# Reading a nanobody interface on a Vibrio DUF3019 protein

The target is a DUF3019 domain-containing protein from Vibrio, and the sequence shown may be one domain of it.

Target: MTVPILLALFSLSGQGAVLDTPNYIVDIELHCAEGNVSCDNVTYKGVSKRSSNQIILKGHTLHRSCSDGKTPCQFVGYEFVNGKVQYRVFETGLLQVKNNHGVTLIEEQGQWNYDSTSGKE

Starting nanobody (VHH): QVQLQESGGGLVQAGGSLRLSCAASGRTFSLNAMGWFRQAPGKEREFVAAVLWSGGFTYYADSVKGRFTISRDNAKNTVFLQMNSLKPEDTAVYYCAGSGPHTGVRFALIYHYWGKGTQVTVSS

A model of the two together, with the target as the first chain:
């Protein structure tokens, strides 16, 4: 088997989580200090299992509002935008992709994989 | 829903050892990872170590590898941090933290539950 060799090197930070859904592999990398309570520098790399096509997006951590309705509180996942398409990856492992009309384009429950070597299973 | 209580902090001479404990109570079945973070005065909170609920996988900050060991006792819902070869730069308040889903266990933001902290002071 000849593997297209490009660029797994760029997703390999040793700190990321890998989400394995029925049709996608999603690598999430945070590029903030480990003590921060939120992060506006998050990388999404999605790979289609069917086509091997890749997409790389920038985004941020997603939080519920506090009781005041305005202050970020509980971490719930990550959000990325690709043009008018919204990508959300929830901490529960749900991958959700919607267009700007709220229509769901992808919704898949996955499993998070990380191990003793920084997220490899 | 989950309460975390640290114990075992104190004053110790450089080169000495200390063992921290973190007892979890409440709806502990929702925990998937437990970890330790620390914060020294005037510094940002930093990751120390984490352990996954299943499988015994462990993660360590580079600055503590080989000196600190994280372990757990699932029957008692307790996580331990054995700290050997302590240095003055290990002086900090140590916080126990608990996470639901498994994502980036090194990052404080993913942890939903936190203890009040226990002071560790390493004198030179």
């Amino acid at each position: 088997m000849t593997v297209p060799i490009l660029l797994a090197l760029f997703s390999l930070s040793g700190q990321g989580a890998v989400l394995d859904t029925p049709n996608y592999i999603v690598d999430i990398e945070l590029h903030c200090a480990e003590g921060n309570v939120s992060c506006d520098n998050v990388t999404y790399k999605g790979v289609s299992k069917r086509s091997s096509n890749q997409i790389i997006l920038k985004g941020h951590t997603l939080h519920r509002s506090c009781s005041d309705g305005k202050t970020p509180c509980q971490f719930v996942g990550y959000e990325f935008v690709n043009g008018k398409v919204q990508y959300r990856v929830f901490e529960t492992g749900l991958l959700q992709v919607k267009n700007n009309h709220g229509v769901t384009l992808i919704e898949e429950q996955g499993q998070w994989n990380y191990d003793s070597t920084s997220g490899k299973e | 829903q989950v309460q975390l209580q640290e114990s075992g902090g104190g004053l110790v001479q450089a080169g000495g050892s200390l063992r921290l404990s973190c007892a979890a109570s409440g709806r502990t079945f929702s925990l998937n990872a437990m970890g330790w973070f620390r914060q020294a005065p005037g510094k940002e909170r930093e990751f120390v170590a984490a352990v996954l609920w299943s499988g015994g996988f462990t993660y360590y900050a580079d600055s503590v590898k080989g000196r600190f060991t994280i372990s757990r006792d699932n029957a008692k819902n307790t996580v331990f941090l054995q700290m050997n070869s302590l240095k003055p730069e290990d002086t900090a308040v140590y916080y126990c933290a608990g996470s639901g889903p498994h994502t980036g266990v090194r990052f404080a933001l993913i942890y939903h539950y936190w203890g009040k902290g226990t002071q560790v002071t390493v004198s030179s």

The site includes target Leu30, Phe75 and Tyr78 on strands, a loop from Cys32 to Cys39, and a C-terminal tail beginning at Trp112. The binder's CDR3 loop makes most of the starting contacts, while CDR2 meets the tail. Numbering is sequential along each chain and follows no antibody scheme.

All structures and binding changes here are computed by a model that evaluates predicted interfaces, not measured. Each design mutates the running best, initially the starting nanobody.

## CDR3 and the target's Glu34 loop

Design 1: What happens with F57N in CDR2 and F107L in CDR3?

Result: The pair is predicted to diminish binding sharply. Binder Phe57 lies against target Asp115 and Ser116, and binder Phe107 against target Gln15, Leu30 and Glu34. With both rings gone, the nanobody cannot be placed reliably. Lost aromatic surface may be responsible, but neither mutation is tested alone.

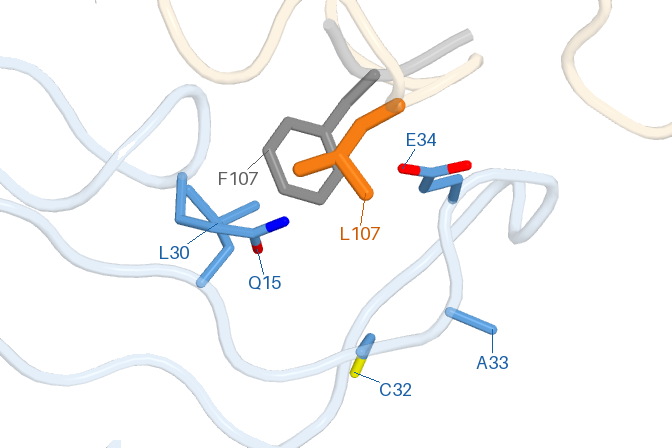
F107L beside target Gln15, Leu30 and Glu34, with the old side chain gray, the new one orange and target residues blue. The close-ups each come from a single predicted structure, whose polar contacts are dashed; the text follows the consensus of the predictions, so the two can differ.

Design 2: How do G104S and R106S, both in CDR3, fare?

Result: They are predicted to diminish binding. Binder Gly104 grazes target Gln15, whereas its serine replacement brushes target Ala17, Leu30 and Tyr78. Binder Ser106 hydrogen-bonds to target Glu34, which the arginine only skims. These contacts do not explain the decline.

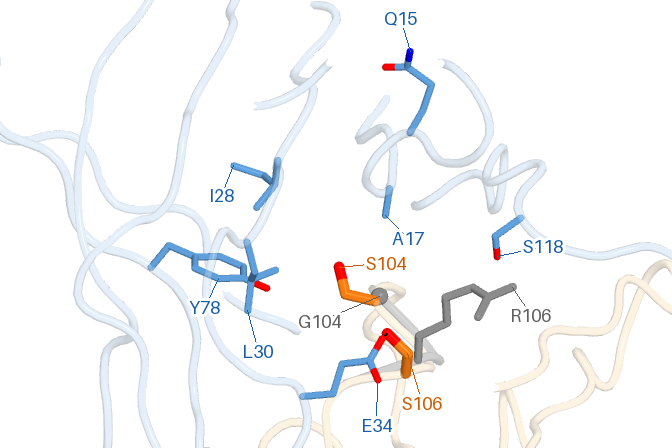
G104S and R106S near target Ala17, Leu30, Glu34 and Tyr78.

Design 3: What does L109D do in CDR3?

Result: This mutation is predicted to diminish binding greatly. Binder Leu109 nestles among target Leu30, Val37, Ser38, Thr61 and Phe75, and no dependable arrangement emerges with aspartate. Burying a charge in this largely nonpolar patch is probably too costly.

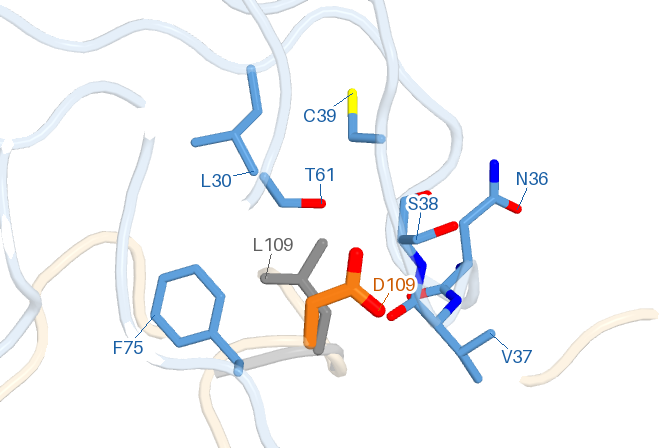
L109D laid onto the earlier pose, beside target Leu30, Val37, Thr61 and Phe75.

Design 4: What follows from T103S, F107L and A108V in CDR3?

Result: Together they are predicted to diminish binding steeply. In the running best, binder Thr103 meets target Trp112, binder Phe107 covers target Leu30, and binder Ala108 forms a backbone hydrogen bond with target Glu34. The mutant's position is uncertain. F107L again accompanies a large loss, though crowding by valine or the loss of threonine's methyl could also matter.

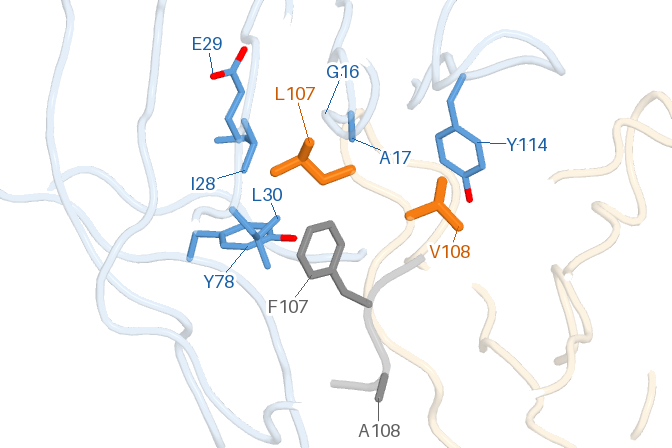
F107L and A108V laid onto the earlier pose, near target Ile28, Leu30 and Tyr78.

Design 5: How does R106D alone affect the interface?

Result: Reversing this CDR3 charge is predicted to diminish binding severely. Binder Arg106 makes only light contact with target Glu34, yet aspartate leaves the complex without a trustworthy model. Repulsion between the acidic side chains is a reasonable inference, since charges interact without close packing.

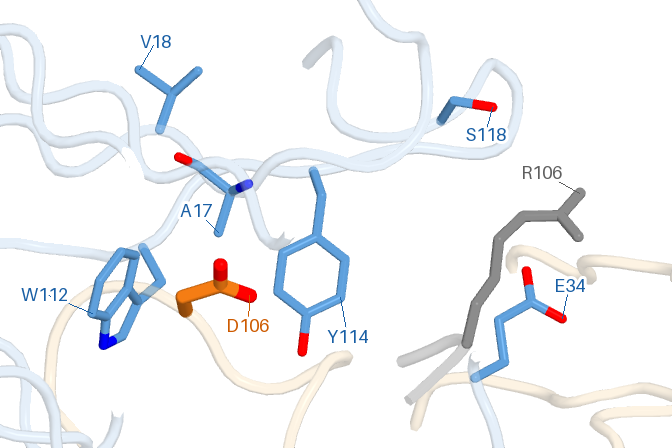
R106D laid onto the earlier pose, with target Glu34, Trp112 and Tyr114.

## The surfaces around target Tyr78 and Val37

Design 6: What is the effect of G104F in CDR3?

Result: It is predicted to boost binding, and this design becomes the running best. Where glycine hardly reaches target Gln15, binder Phe104 rests against target Gly16, Ala17, Ile28, Leu30 and Tyr78. The ring probably helps by covering unused hydrophobic surface. Elsewhere, binder Leu109 gains a backbone hydrogen bond with target Asn36, while binder His112 loses its bond to target Glu91.

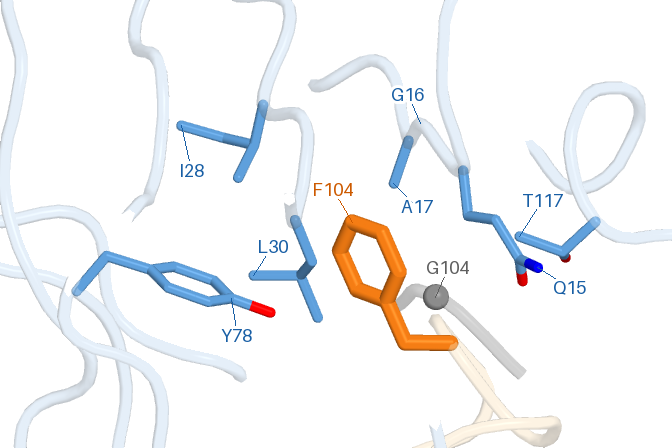
G104F among target Gly16, Ala17, Ile28, Leu30 and Tyr78.

Design 7: How does W53L in CDR2 combine with T103L and L109A in CDR3?

Result: The combination is predicted to diminish binding sharply. Binder position 53 has no lasting target contact either way, and binder Leu103 trades target Ala17 and Trp112 for Tyr114. Binder Ala109 keeps the backbone bond to target Asn36 but loses target Thr61 and Phe75. Either CDR3 change could account for the drop.

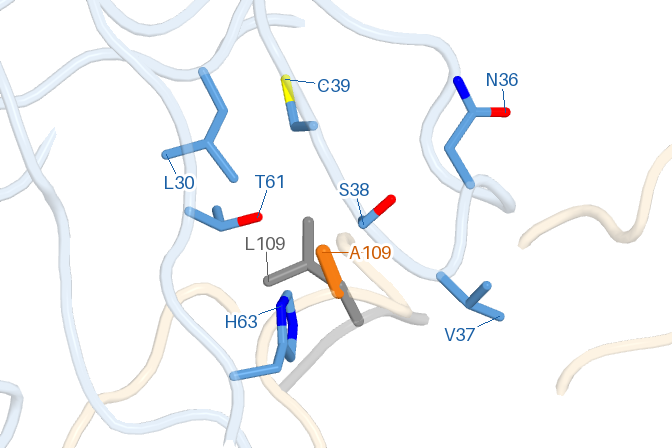
L109A beside target Asn36, Val37, Thr61 and His63.

Design 8: What happens with L109R in CDR3?

Result: Arginine is predicted to diminish binding greatly. Leucine's fit against target Val37, Ser38, Thr61 and Phe75 gives way to an uncertain placement. Both charges fare badly here, suggesting that the patch needs a nonpolar partner.

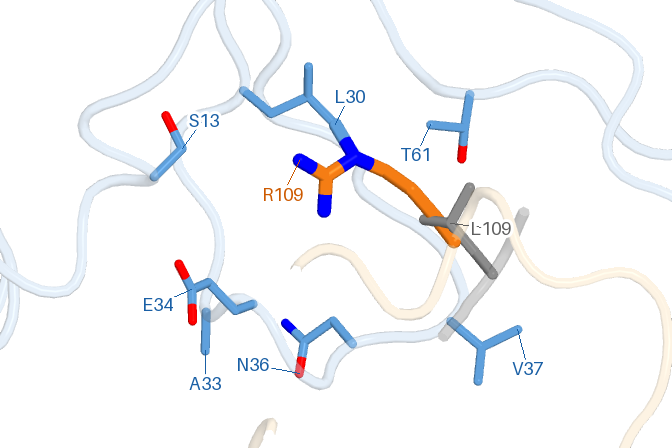
L109R near target Leu30, Glu34, Val37 and Thr61.

## CDR2 position 59 and the length of CDR3

Design 9: What comes of Y59Q in CDR2 with F104M and F107Y in CDR3?

Result: Predicted binding is about unchanged, and the running best stays. Binder position 59 exchanges contact with target Ser118 for a faint touch on Thr117. Binder Met104 keeps the ring's partners except target Tyr78, while binder Tyr107 adds a hydrogen bond to the backbone of target Leu30. Methionine seems a workable hydrophobic substitute, although gains and losses may cancel.

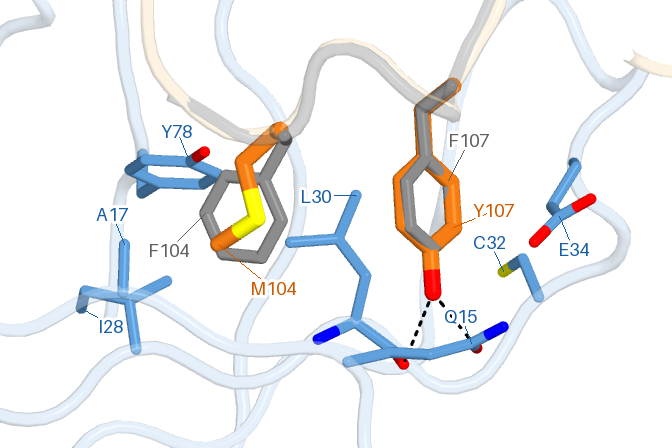
F104M and F107Y with target Ala17, Ile28, Leu30 and Glu34.

Design 10: How do Y59L in CDR2 and R106T in CDR3 fare?

Result: These mutations are predicted to diminish binding steeply. Binder Leu59 still meets target Ser118. In the running best, binder Arg106 forms a salt bridge with target Glu34, which threonine replaces with a hydrogen bond. Losing the positive charge fits the serine and aspartate results too, but Y59L may contribute.

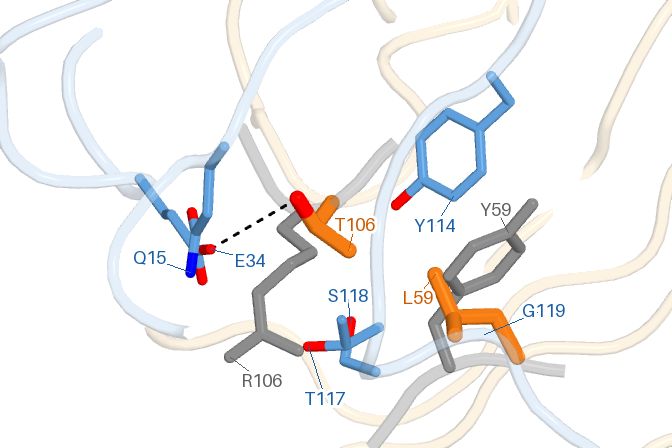
Y59L and R106T near target Glu34, Ser118 and Gly119.

Design 11: What about Y59H in CDR2 with F107H and H112F in CDR3?

Result: They are predicted to leave binding much the same and are not kept. Binder His59 retains target Ser118, and binder His107 retains target Leu30 and Glu34. Binder Phe112 gives up a hydrogen bond to target Gln74 but adds contact with target Phe75. Exchanging one flat ring for another apparently preserves most of the fit.

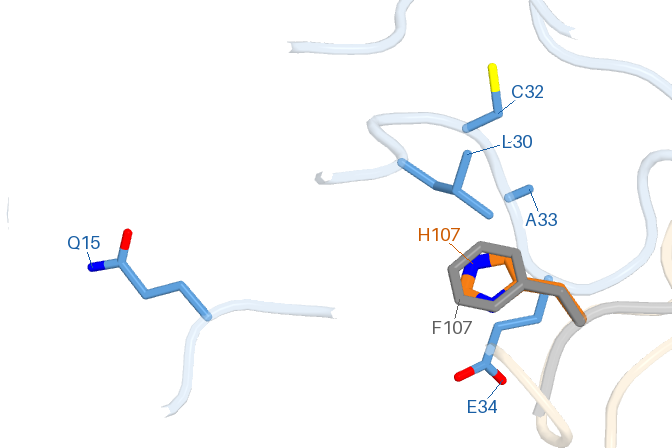
F107H beside target Gln15, Leu30 and Glu34.

Design 12: What do G100R, F107Y and H112N do in CDR3?

Result: The trio is predicted to boost binding, and all three enter the running best. Where glycine has no stable contact, binder Arg100 forms a salt bridge with target Glu91. It and binder Asn112 both hydrogen-bond to the backbone of target Phe75, although histidine's bond to target Gln74 is lost. Binder Tyr107 adds contact with target Ala33. The new charge pair plausibly helps, but no mutation is isolated.

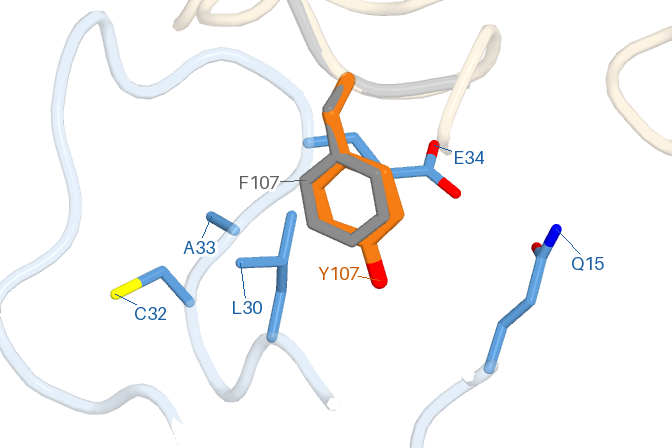
F107Y beside target Leu30, Ala33 and Glu34.

Design 13: How does CDR3 respond to P101R, F104R and Y107K?

Result: This set is predicted to diminish binding severely. Beforehand, binder Pro101 touches target Glu91, and binder Phe104 and Tyr107 both meet target Leu30. Afterward, no reliable complex forms in the model. Charged groups probably suit that hydrophobic surface poorly, and removing proline may also loosen the loop.

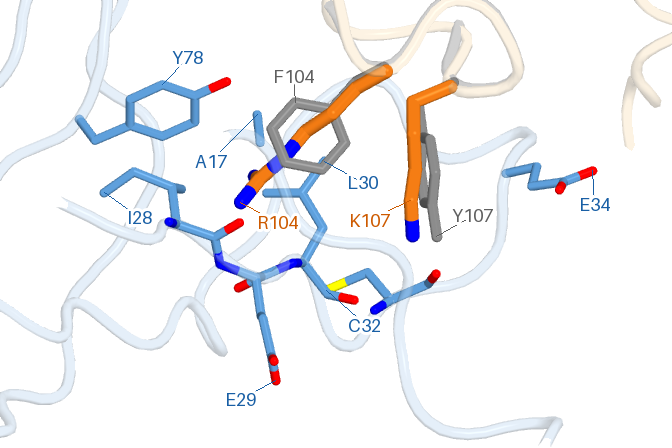
F104R and Y107K laid onto the earlier pose, near target Ile28, Leu30, Glu34 and Tyr78.

## Target Phe75 and the C-terminal tail

Design 14: What is the effect of I110E in CDR3?

Result: Glutamate is predicted to diminish binding greatly. It touches target Phe75, as isoleucine does, but a carboxylate is likely a poor match for that nonpolar ring. Binder Leu52 also loses target Tyr114, and binder His102 loses target Trp112.

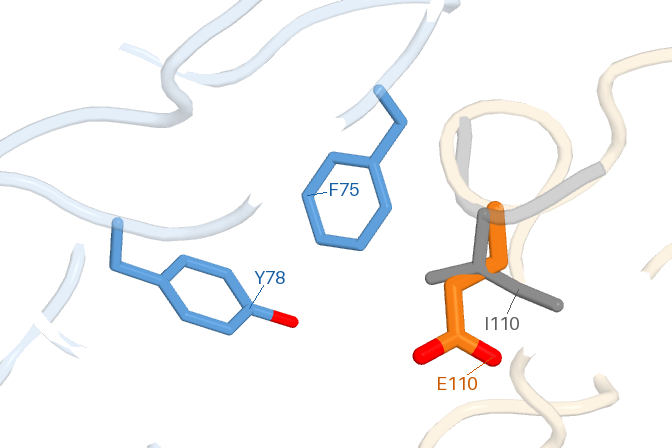
I110E with target Phe75 and Tyr78.

Design 15: What follows from R106P, Y107F and L109T in CDR3?

Result: They are predicted to diminish binding sharply. Binder Arg106 normally meets target Glu34, and binder Leu109 the patch around target Phe75, but the mutant cannot be positioned with confidence. Y107F restores the starting residue, so the likelier causes are proline, which removes a charge and constrains the backbone, and the smaller, polar threonine.

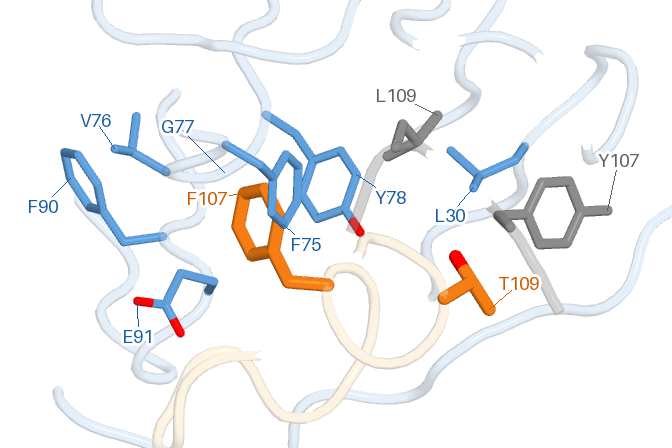
L109T and Y107F laid onto the earlier pose, near target Leu30, Phe75 and Tyr78.

Design 16: How does the CDR3 mutation L109A fare alone?

Result: It is predicted to diminish binding. Binder Ala109 keeps the backbone bond with target Asn36 and adds one to target His63, but loses target Val37, Thr61 and Phe75. The nanobody shifts, and CDR2 loses contacts with the tail. Avoiding charge seems insufficient here, and leucine's bulk probably matters too.

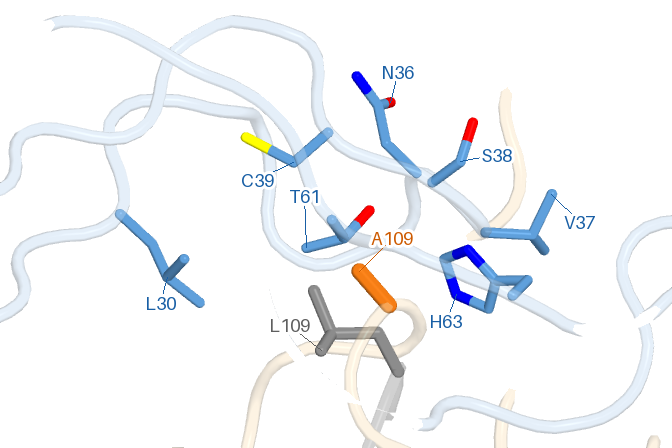
L109A among target Asn36, Val37, Ser38 and His63.

Design 17: What happens with G55I and F57Y in CDR2?

Result: The pair is predicted to boost binding and joins the running best. Binder Ile55 reaches target Tyr114, where glycine has no steady partner. Binder Tyr57 keeps target Tyr114 and trades target Ser118 and Gly119 for Thr117 and Lys120. New backbone hydrogen bonds link binder Gly56 to target Glu121, and binder Thr58 to target Thr117 and Ser118. The mutations may jointly settle the tail along CDR2.

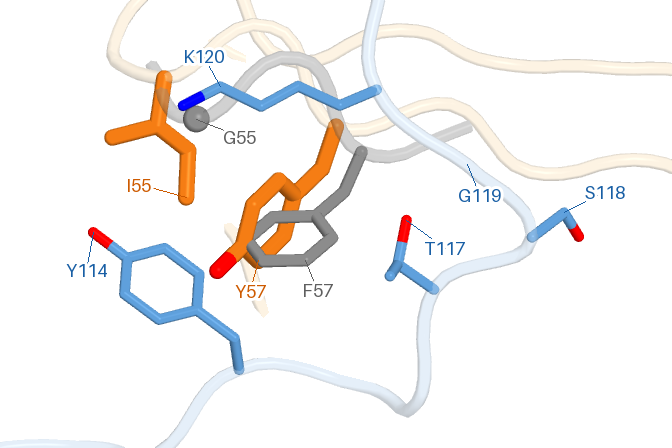
G55I and F57Y beside target Tyr114, Thr117 and Lys120.

Design 18: What does I110T do in CDR3?

Result: Threonine is predicted to diminish binding steeply. It still touches target Phe75, but the nanobody moves: binder Leu52 and Ile55 lose target Tyr114, and binder Gly56 loses its bond to target Glu121. As with glutamate, a more polar contact appears to be no substitute for isoleucine's hydrophobic one.

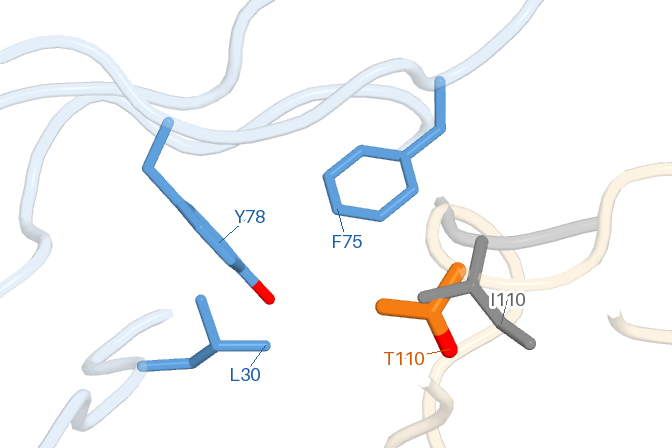
I110T near target Leu30, Phe75 and Tyr78.

## The whole interface

Design 17 is the overall best. It carries G55I, F57Y, G100R, G104F, F107Y and H112N, which together are predicted to boost binding greatly over the start, and its interface is modelled with confidence.

Final nanobody: QVQLQESGGGLVQAGGSLRLSCAASGRTFSLNAMGWFRQAPGKEREFVAAVLWSIGYTYYADSVKGRFTISRDNAKNTVFLQMNSLKPEDTAVYYCAGSRPHTFVRYALIYNYWGKGTQVTVSS

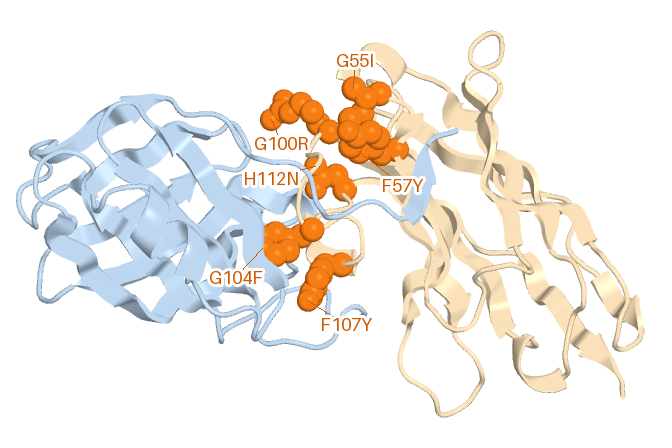
The final complex, with the target pale blue, the binder pale orange and side chains that differ from the start as orange spheres.

The predictions favor a hydrophobic center in CDR3: binder Phe104 against target Ile28, Leu30 and Tyr78, binder Leu109 against target Val37, Thr61 and Phe75, and binder Ile110 against target Phe75. Single mutations support each choice. Combined mutations suggest that methionine can serve at binder position 104, and that position 107 suits a ring, whether phenylalanine, tyrosine or histidine.

Around that center, they favor binder Arg106 near target Glu34. On evidence from combinations only, they also favor binder Arg100 paired with target Glu91, binder Asn112 bonded to the backbone of target Phe75, and binder Ile55 and Tyr57 against target Tyr114.

The clearest binder changes to avoid, according to the predictions, are a charged or much smaller side chain at 109, a polar one at 110 and an acidic one at 106. Designs that put a polar residue at 104, remove the charge at 106 or remove the ring at 107 also fare poorly, though always alongside other mutations.